Client: The target is a bacterial bifunctional deaminase-reductase C-terminal domain-containing protein from Actinomycetes.

Target sequence: MRRLLPEPAADVDPYEAYADAPALRIGMVMSVDGTVTDAEGWTDGLGGDADFRVFRTLRALADAILVGAATVRTGRLGPARLRPDLRARRGGPPAPIVVVSRSLELDWTLPLFTAAETPTIVVTSRAAAAARDVPVQVVAAGEHDVDLAEAVRALREDLGHERLLCEGGPALATALIGAGLADELCLNIAPALLGGARHTRLLNGLPGEVALDPAALYLDEGVLFVRYRPAG

Starting minibinder: MRYNLSNEEDKRRAMRDFLRALAPHAPPGSEKAEIIDRGLALLAAGASAAEVLRLFSEDEDIHDRFWYFASRSGKVIFKLD

Folding the sequences together gives this model.
Amino acid sequence: MRRLLPEPAADVDPYEAYADAPALRIGMVMSVDGTVTDAEGWTDGLGGDADFRVFRTLRALADAILVGAATVRTGRLGPARLRPDLRARRGGPPAPIVVVSRSLELDWTLPLFTAAETPTIVVTSRAAAAARDVPVQVVAAGEHDVDLAEAVRALREDLGHERLLCEGGPALATALIGAGLADELCLNIAPALLGGARHTRLLNGLPGEVALDPAALYLDEGVLFVRYRPAG
Amino acid sequence: MRYNLSNEEDKRRAMRDFLRALAPHAPPGSEKAEIIDRGLALLAAGASAAEVLRLFSEDEDIHDRFWYFASRSGKVIFKLD
């Protein structure tokens, strides 16, 4: 992929381009008109080879991968794997996927829970954790609702997962940004206009504006890759 | 090409569509081409989605590509290198 900012460069390796992983980054793809899913929860075919290369690179660089329960309930999220070259560069097994779920109402027979090389972790509230046994490791954070700041501290301090990647969905990404926990937004912009009247935006319900500065910009196969950081 | 991956028939259809889309990109005689052919044969023989997923797990790249395909509403991937 080609770097456009901060300084132009040809044939940049995605792994090197993203190697300086901050404490928490959000990695998401959207259309030019800002759509991440349609009204039925489908990504509507966004991405491609270039998005996929960055998607798996971000996973290889993270210590844990956060996803929202809504994404898991689609059944379209499988256990993380690494192709041999990324595994060799990472120097170990894939990062665990961490599902953030207030209710723990998940299908525990999904391959995400039954076939993960690195066991999947669930973040929930203390009340939910006390009320229900589940077949995976649980991180309890907050009394009745999930306290994301507490969850992030526990993942880092108790489990040693220092560098976190959030892959969304929109609700989890919005909550992390709104709590001031996101250090970087890695936004992939697919070269498409979807124009759907009922499509889902990148974020849903951010309580106030969060100003961003571009840290880097890349182009590959018509996809723009922007690394944004909070201004200031 | 949308799939309800909570439904066994849709899972099997998604796997078939994925393997057919991937096949033109696999070098003839490669390990990936062999896995693709075995997967299509298993599906034709009525194998469960769980059996086909176990086969995909023999190649980390194929496994990862399938779940990317699933997550992007059947978006085909693509270059194998």

Consultant: All structures and binding effects here come from computation rather than measurement.

Client: Does R2I+Y68F+F78Y make the binder bind better?

Consultant: The binder's Arg2, in a loop, forms salt bridges with target Asp38, Glu40 and Asp44. Its Tyr68, in helix 4, hydrogen-bonds to target Gly48 and Asp51, and its Phe78 grazes target Asp49. No, predicted binding is worse, with no reliable pose. Losing arginine's charge and tyrosine's hydroxyl probably leaves those acidic groups short of partners.

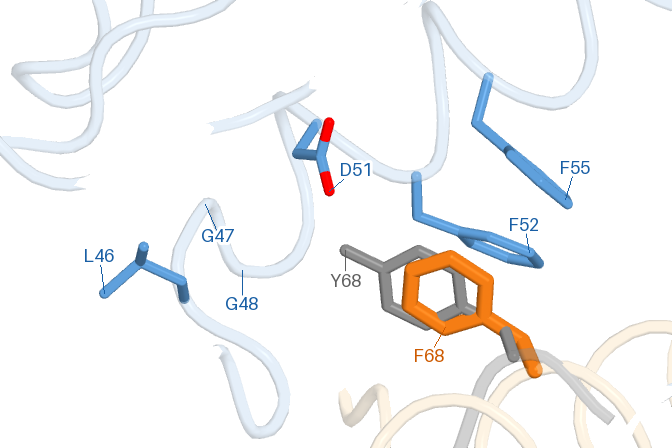
Y68F near target Gly48, Asp51 and Phe52, with the old side chain gray, the new one orange and target residues blue. Dashes in these pictures mark polar contacts in a single prediction; the discussion ignores those that don't recur across predictions.

Client: Does R2K+Y3W+K79F weaken or strengthen the grip?

Consultant: Besides Arg2, this changes the binder's Tyr3, which brushes target Trp42, and its loop residue Lys79, which pairs with target Glu221. It greatly weakens the predicted grip, and no clear pose emerges. Phenylalanine cannot form a salt bridge, and lysine may not span several acids as arginine does.

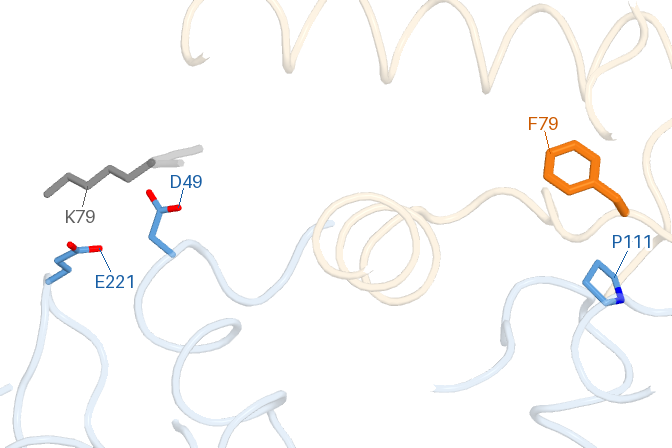
K79F overlaid on the earlier pose, near target Asp49 and Glu221.

Client: How's binding affected by E60W+R72N?

Consultant: In binder helix 4, Glu60 pairs with target Arg81 and Arg87, and Arg72 with target Asp51. Very negatively, the prediction says. The binder's placement is uncertain, but removing both charges could explain the drop.

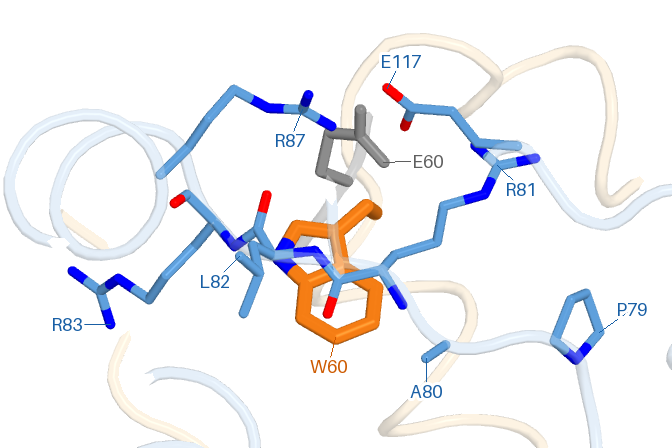
E60W on the earlier pose, beside target Arg81 and Arg87.

Client: Does Y68E+D81Y improve binding?

Consultant: Binder Tyr68 rests against target Phe52 and Phe55 while bonding to Asp51; the binder's terminal Asp81 hardly reaches target Arg83. No, predicted binding is far worse, without a dependable pose. Glutamate likely sacrifices aromatic packing and repels target Asp51.

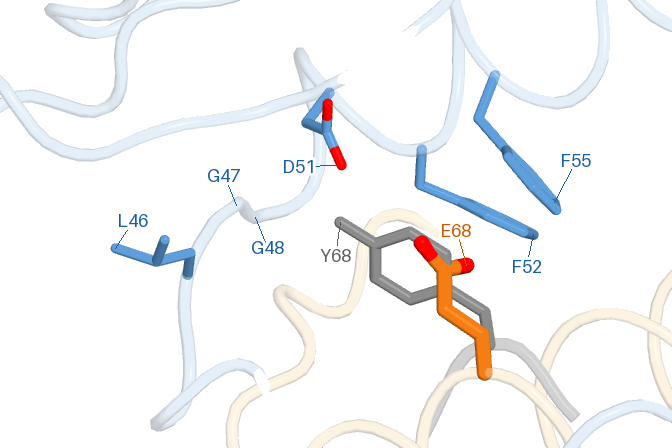
Y68E on the earlier pose, among target Asp51, Phe52 and Phe55.

Client: Is the grip weaker or stronger with R2A+H63R+K75N?

Consultant: Binder Arg2 holds the acidic loop, His63 in helix 4 meets target Pro79 and Arg81, and binder Lys75 lies against target Gly45. Much weaker, as modelled, with no settled pose. Alanine cannot keep the salt bridges, and the new arginine may repel target Arg81.

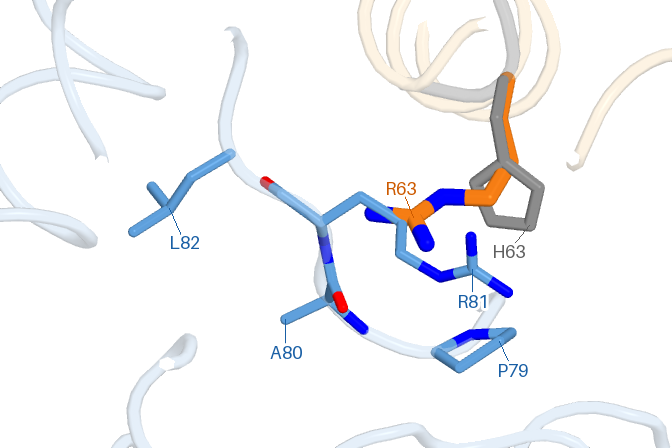
H63R superimposed on the earlier pose, near target Pro79 and Arg81.

Client: What does E8P+S73G do to binding?

Consultant: Binder Glu8, in helix 1, has no lasting target contact. Ser73, just past helix 4, touches target Trp42 and hydrogen-bonds to the Thr43 backbone. Predicted binding improves greatly, making this the baseline. Binder Pro8 stays off the interface and Gly73 only skims target Asp44, but binder Arg72 and Val76 now meet target Gly47 and Gly48, respectively. Glycine's flexibility may let the loop settle, though proline could also contribute.

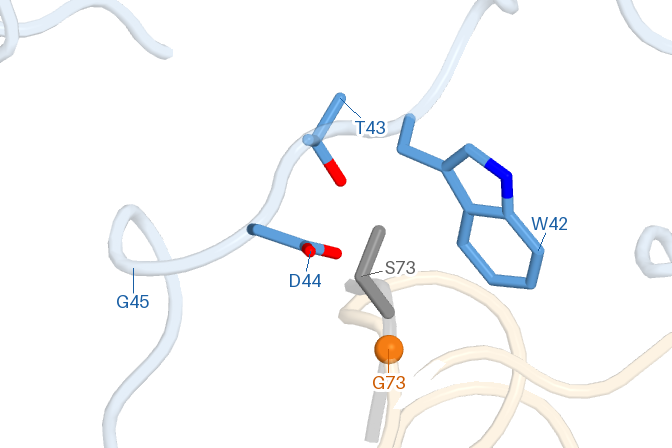
S73G beside target Trp42, Thr43 and Asp44.

Client: Does L5S+R72Y bind better than this baseline?

Consultant: The binder's loop residue Leu5 leans on target Gly75 and Arg76, and its Arg72 pairs with target Asp51. No, computed binding falls sharply, and the pose is unreliable. Serine probably offers too little packing, while tyrosine lacks the positive charge.

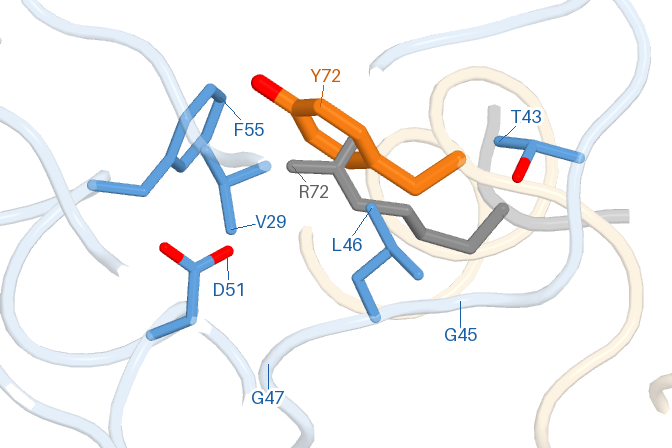
R72Y near target Gly47 and Asp51.

Client: Does Y3M+K75Y loosen or tighten the grip?

Consultant: Both binder loop residues make only glancing contact, Tyr3 with target Trp42 and Arg76, Lys75 with target Asp44 and Gly45. It loosens the predicted grip. The binder's Met3 backbone bonds to target Arg76 and its Tyr75 meets target Gly45, while its Val76 leaves target Gly48. These contacts don't readily explain the decline.

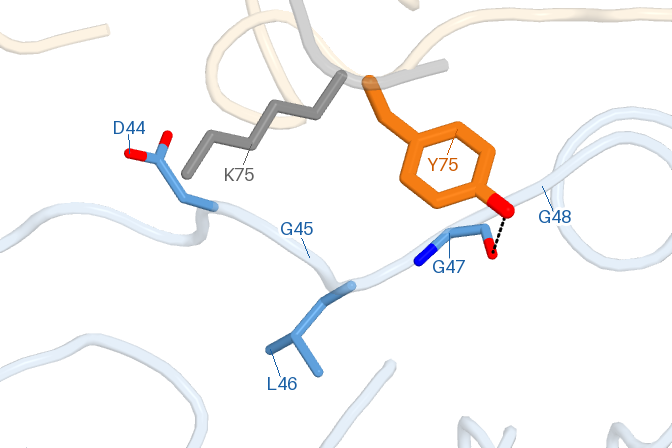
K75Y alongside target Asp44 and Gly45.

Client: How does binding respond to R65Y+R72M?

Consultant: Binder Arg65, in helix 4, touches target Phe52 near the like-charged Arg56 and Arg83; binder Arg72 pairs with target Asp51. Very negatively, in the prediction, leaving no trustworthy pose. Losing the salt bridge may outweigh any relief from repulsion.

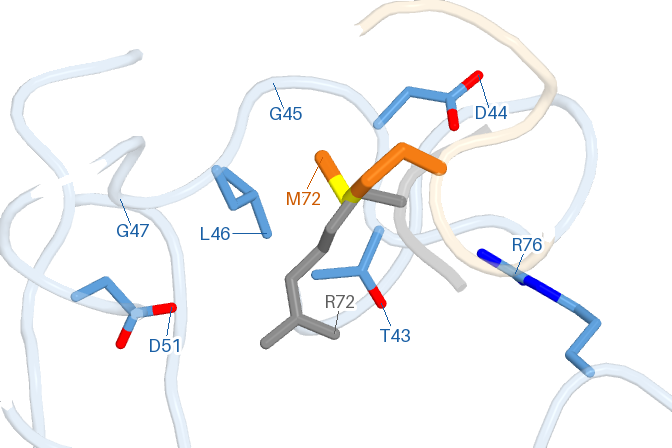
R72M near target Gly47 and Asp51.

Client: Does W67N+Y68W help binding?

Consultant: In binder helix 4, Trp67 nestles against target Arg76, Gly78, Pro79 and Pro111, while Tyr68 bonds to target Gly48 and Asp51. No, binding is predicted to be much worse, and the pose is unresolved. Asparagine probably covers too little surface, and tryptophan lacks tyrosine's hydroxyl.

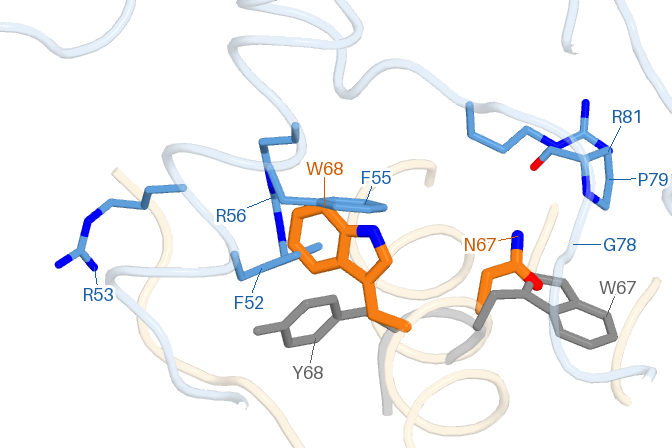
W67N+Y68W placed on the earlier pose, near target Phe52, Phe55 and Pro79.

Client: Would E60A+D64E+I77P weaken or strengthen the hold?

Consultant: Binder Glu60 pairs with target Arg81 but sits near the target's Glu117. The binder's Asp64, also in helix 4, touches target Phe52, and its loop residue Ile77 grazes target Asp49. It strengthens the predicted hold and becomes the baseline. Binder Glu64 forms a salt bridge with target Arg56, and binder Pro77 fits against target Asp49 and Phe52. Glutamate's extra reach, a stiffer loop and less repulsion at position 60 could each help.

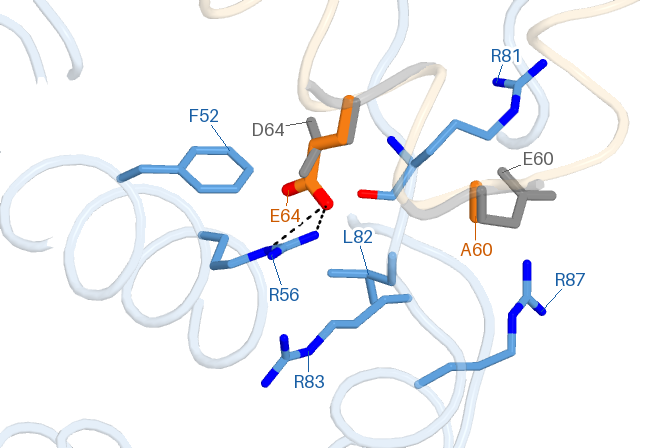
D64E+E60A with target Phe52, Arg56 and Arg81.

Client: How's binding affected by D61G+D81P?

Consultant: Binder Asp61, in helix 4, pairs with target Arg56, and the binder's Asp81 backbone now bonds to target Arg83. Predicted binding suffers badly, with no convincing pose. Glycine removes the charge and may loosen the helix, while proline could distort the tail.

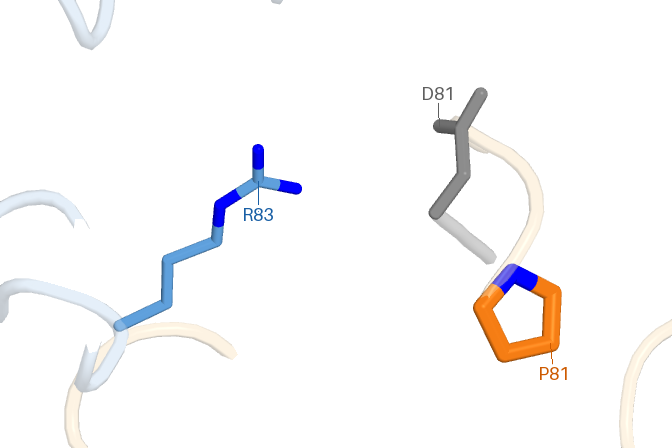
D81P on the earlier pose, next to target Arg83.

Client: Does R2D+E64D+R65E increase binding?

Consultant: Binder Arg2 pairs with the acidic loop, Glu64 with target Arg56, and binder Arg65 rests on target Phe52. No, expected binding drops steeply, and the placement is uncertain. Aspartate at position 2 would face like charges, a plausible cause, though the other changes may share responsibility.

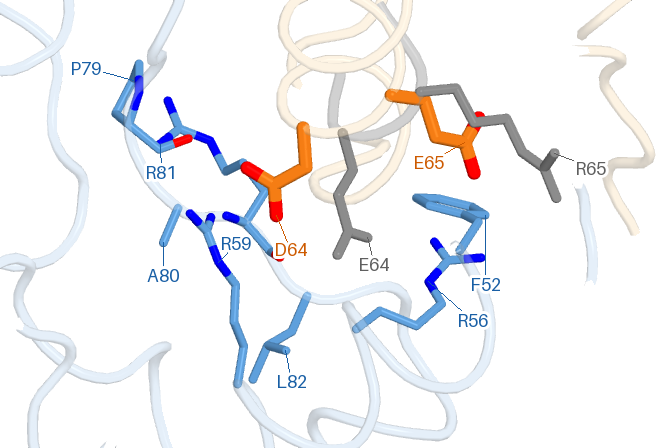
E64D+R65E overlaid on the earlier pose, near target Phe52 and Arg56.

Client: Does P8E+F78K weaken or strengthen the grip?

Consultant: Binder Pro8 has no steady target partner, and Phe78, in the tail, bonds through its backbone to target Asp49. It strengthens the modelled grip, so both changes join the baseline. Binder Lys78 keeps that bond, and the restored Glu8 stays off the interface. Binder Tyr3 gains packing on target Trp42, and binder Ser57 and His63 gain hydrogen bonds, though some packing elsewhere is lost. Lysine may suit its acidic neighbour, but no new salt bridge appears.

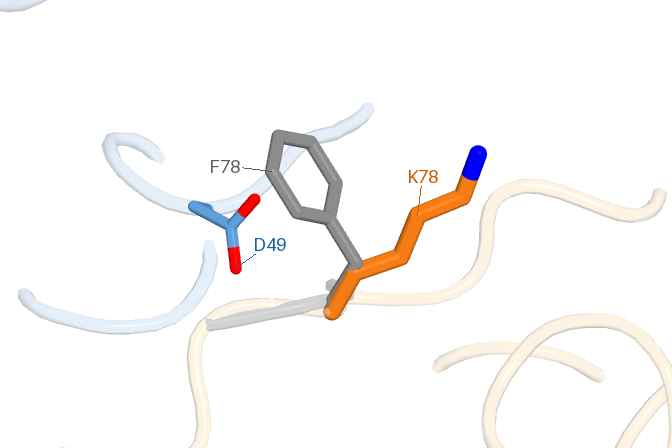
F78K beside target Asp49.

Client: What happens to binding with K32V+E64D+W67Y?

Consultant: Binder Lys32, in helix 2, makes no lasting target contact. Its Glu64 now engages target Phe52, Arg56 and residues 81 to 83, and its Trp67 covers target residues 76 to 78 and Pro111. Predicted binding is far poorer, with no firm pose. The smaller side chains at 64 and 67 may fall short, and valine might disturb the binder's helix.

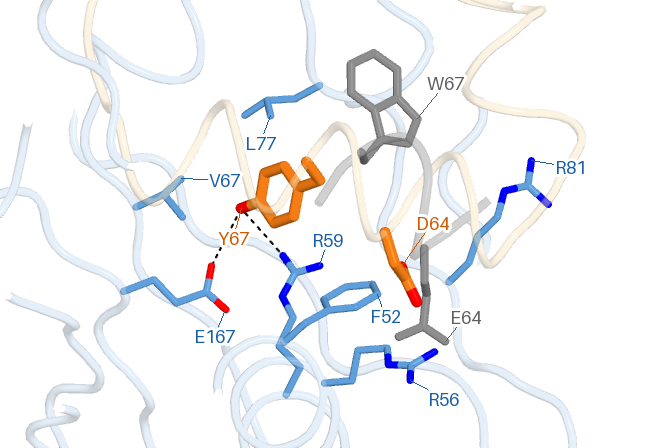
W67Y+E64D near target Phe52, Arg56 and Leu77.

Client: Does A70G+R72G make it bind better?

Consultant: Near the end of binder helix 4, Ala70 skims target Trp42 and Arg76, while Arg72 touches target Val29 and pairs with Asp51. No, computed binding is worse. The binder's Gly72 backbone bonds to target Thr43, probably too little to offset the lost salt bridge and a floppier helix.

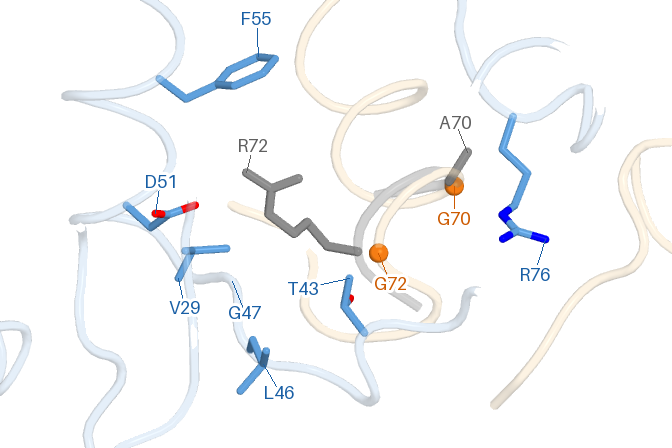
R72G+A70G with target Val29, Thr43 and Asp51.

Client: Is the hold weaker or stronger with W67Y+P77L?

Consultant: Binder Trp67 spans the target's Arg76 loop and Pro111, and binder Pro77 sits against target Asp49 and Phe52. Weaker, as predicted. Leucine retains proline's partners, but tyrosine misses target Pro111, and binder Ser57 and His63 lose their hydrogen bonds. The smaller ring may seat the helix less well, or the loop may miss proline's rigidity.

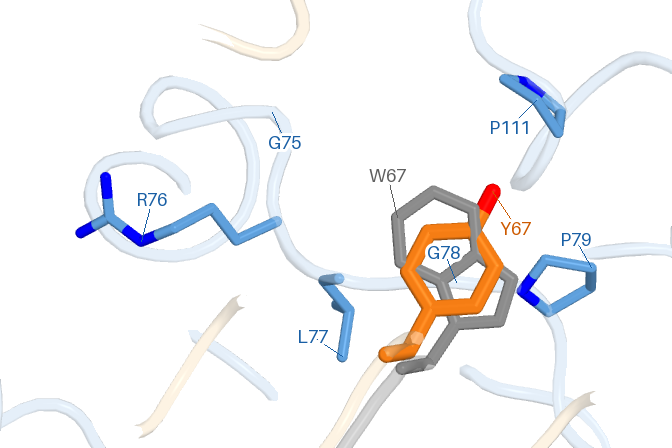
W67Y near target Leu77, Pro79 and Pro111.

Client: How's binding affected by S57N+E64D+W67Y?

Consultant: Binder Ser57, in helix 3, bonds through its backbone to target Arg81; binder Glu64 and Trp67 sit as just described. Negatively, in the prediction. The binder's Asn57 loses that bond, its Asp64 keeps only the salt bridge to target Arg56, and its Tyr67 touches just target Leu77 and Gly78. This suggests that size matters even when charge and aromatic character are preserved.

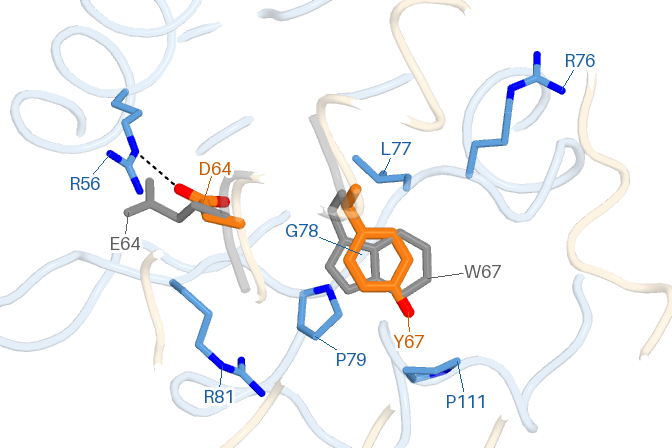
W67Y+E64D beside target Arg56, Leu77 and Gly78.

Client: Which design comes out best overall?

Consultant: The baseline carrying E60A+D64E+S73G+I77P+F78K, predicted to bind far better than the start: MRYNLSNEEDKRRAMRDFLRALAPHAPPGSEKAEIIDRGLALLAAGASAAEVLRLFSEDADIHERFWYFASRGGKVPKKLD

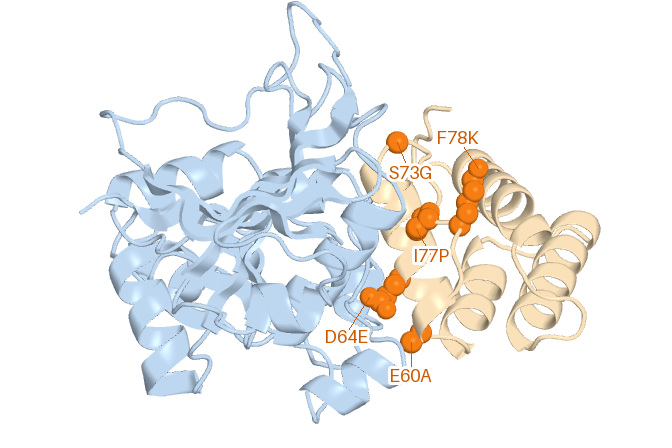
The final complex, with the target pale blue, the binder pale orange and side chains that differ from the start as orange spheres.

Client: What does this target want from a binder?

Consultant: The predictions favor an aromatic centre on binder helix 4: a broad Trp67 reaching target Pro111, and Tyr68, with its ring against target Phe52 and Phe55 and its hydroxyl available to Gly48 and Asp51. Around it they favor complementary charges. Binder Asp61 and the long Glu64 meet target Arg56, while binder Arg2, Arg72 and Lys79 meet target Asp44, Asp51 and Glu221, respectively. The preferred binder also has a small Ala60, flexible Gly73, rigid Pro77 and positive Lys78.

Every trial combines changes, so individual roles remain inferences. Still, the predictions argue against shrinking binder positions 64 and 67, replacing Tyr68, Arg2 or Arg72, or removing the charge at 61 or 79.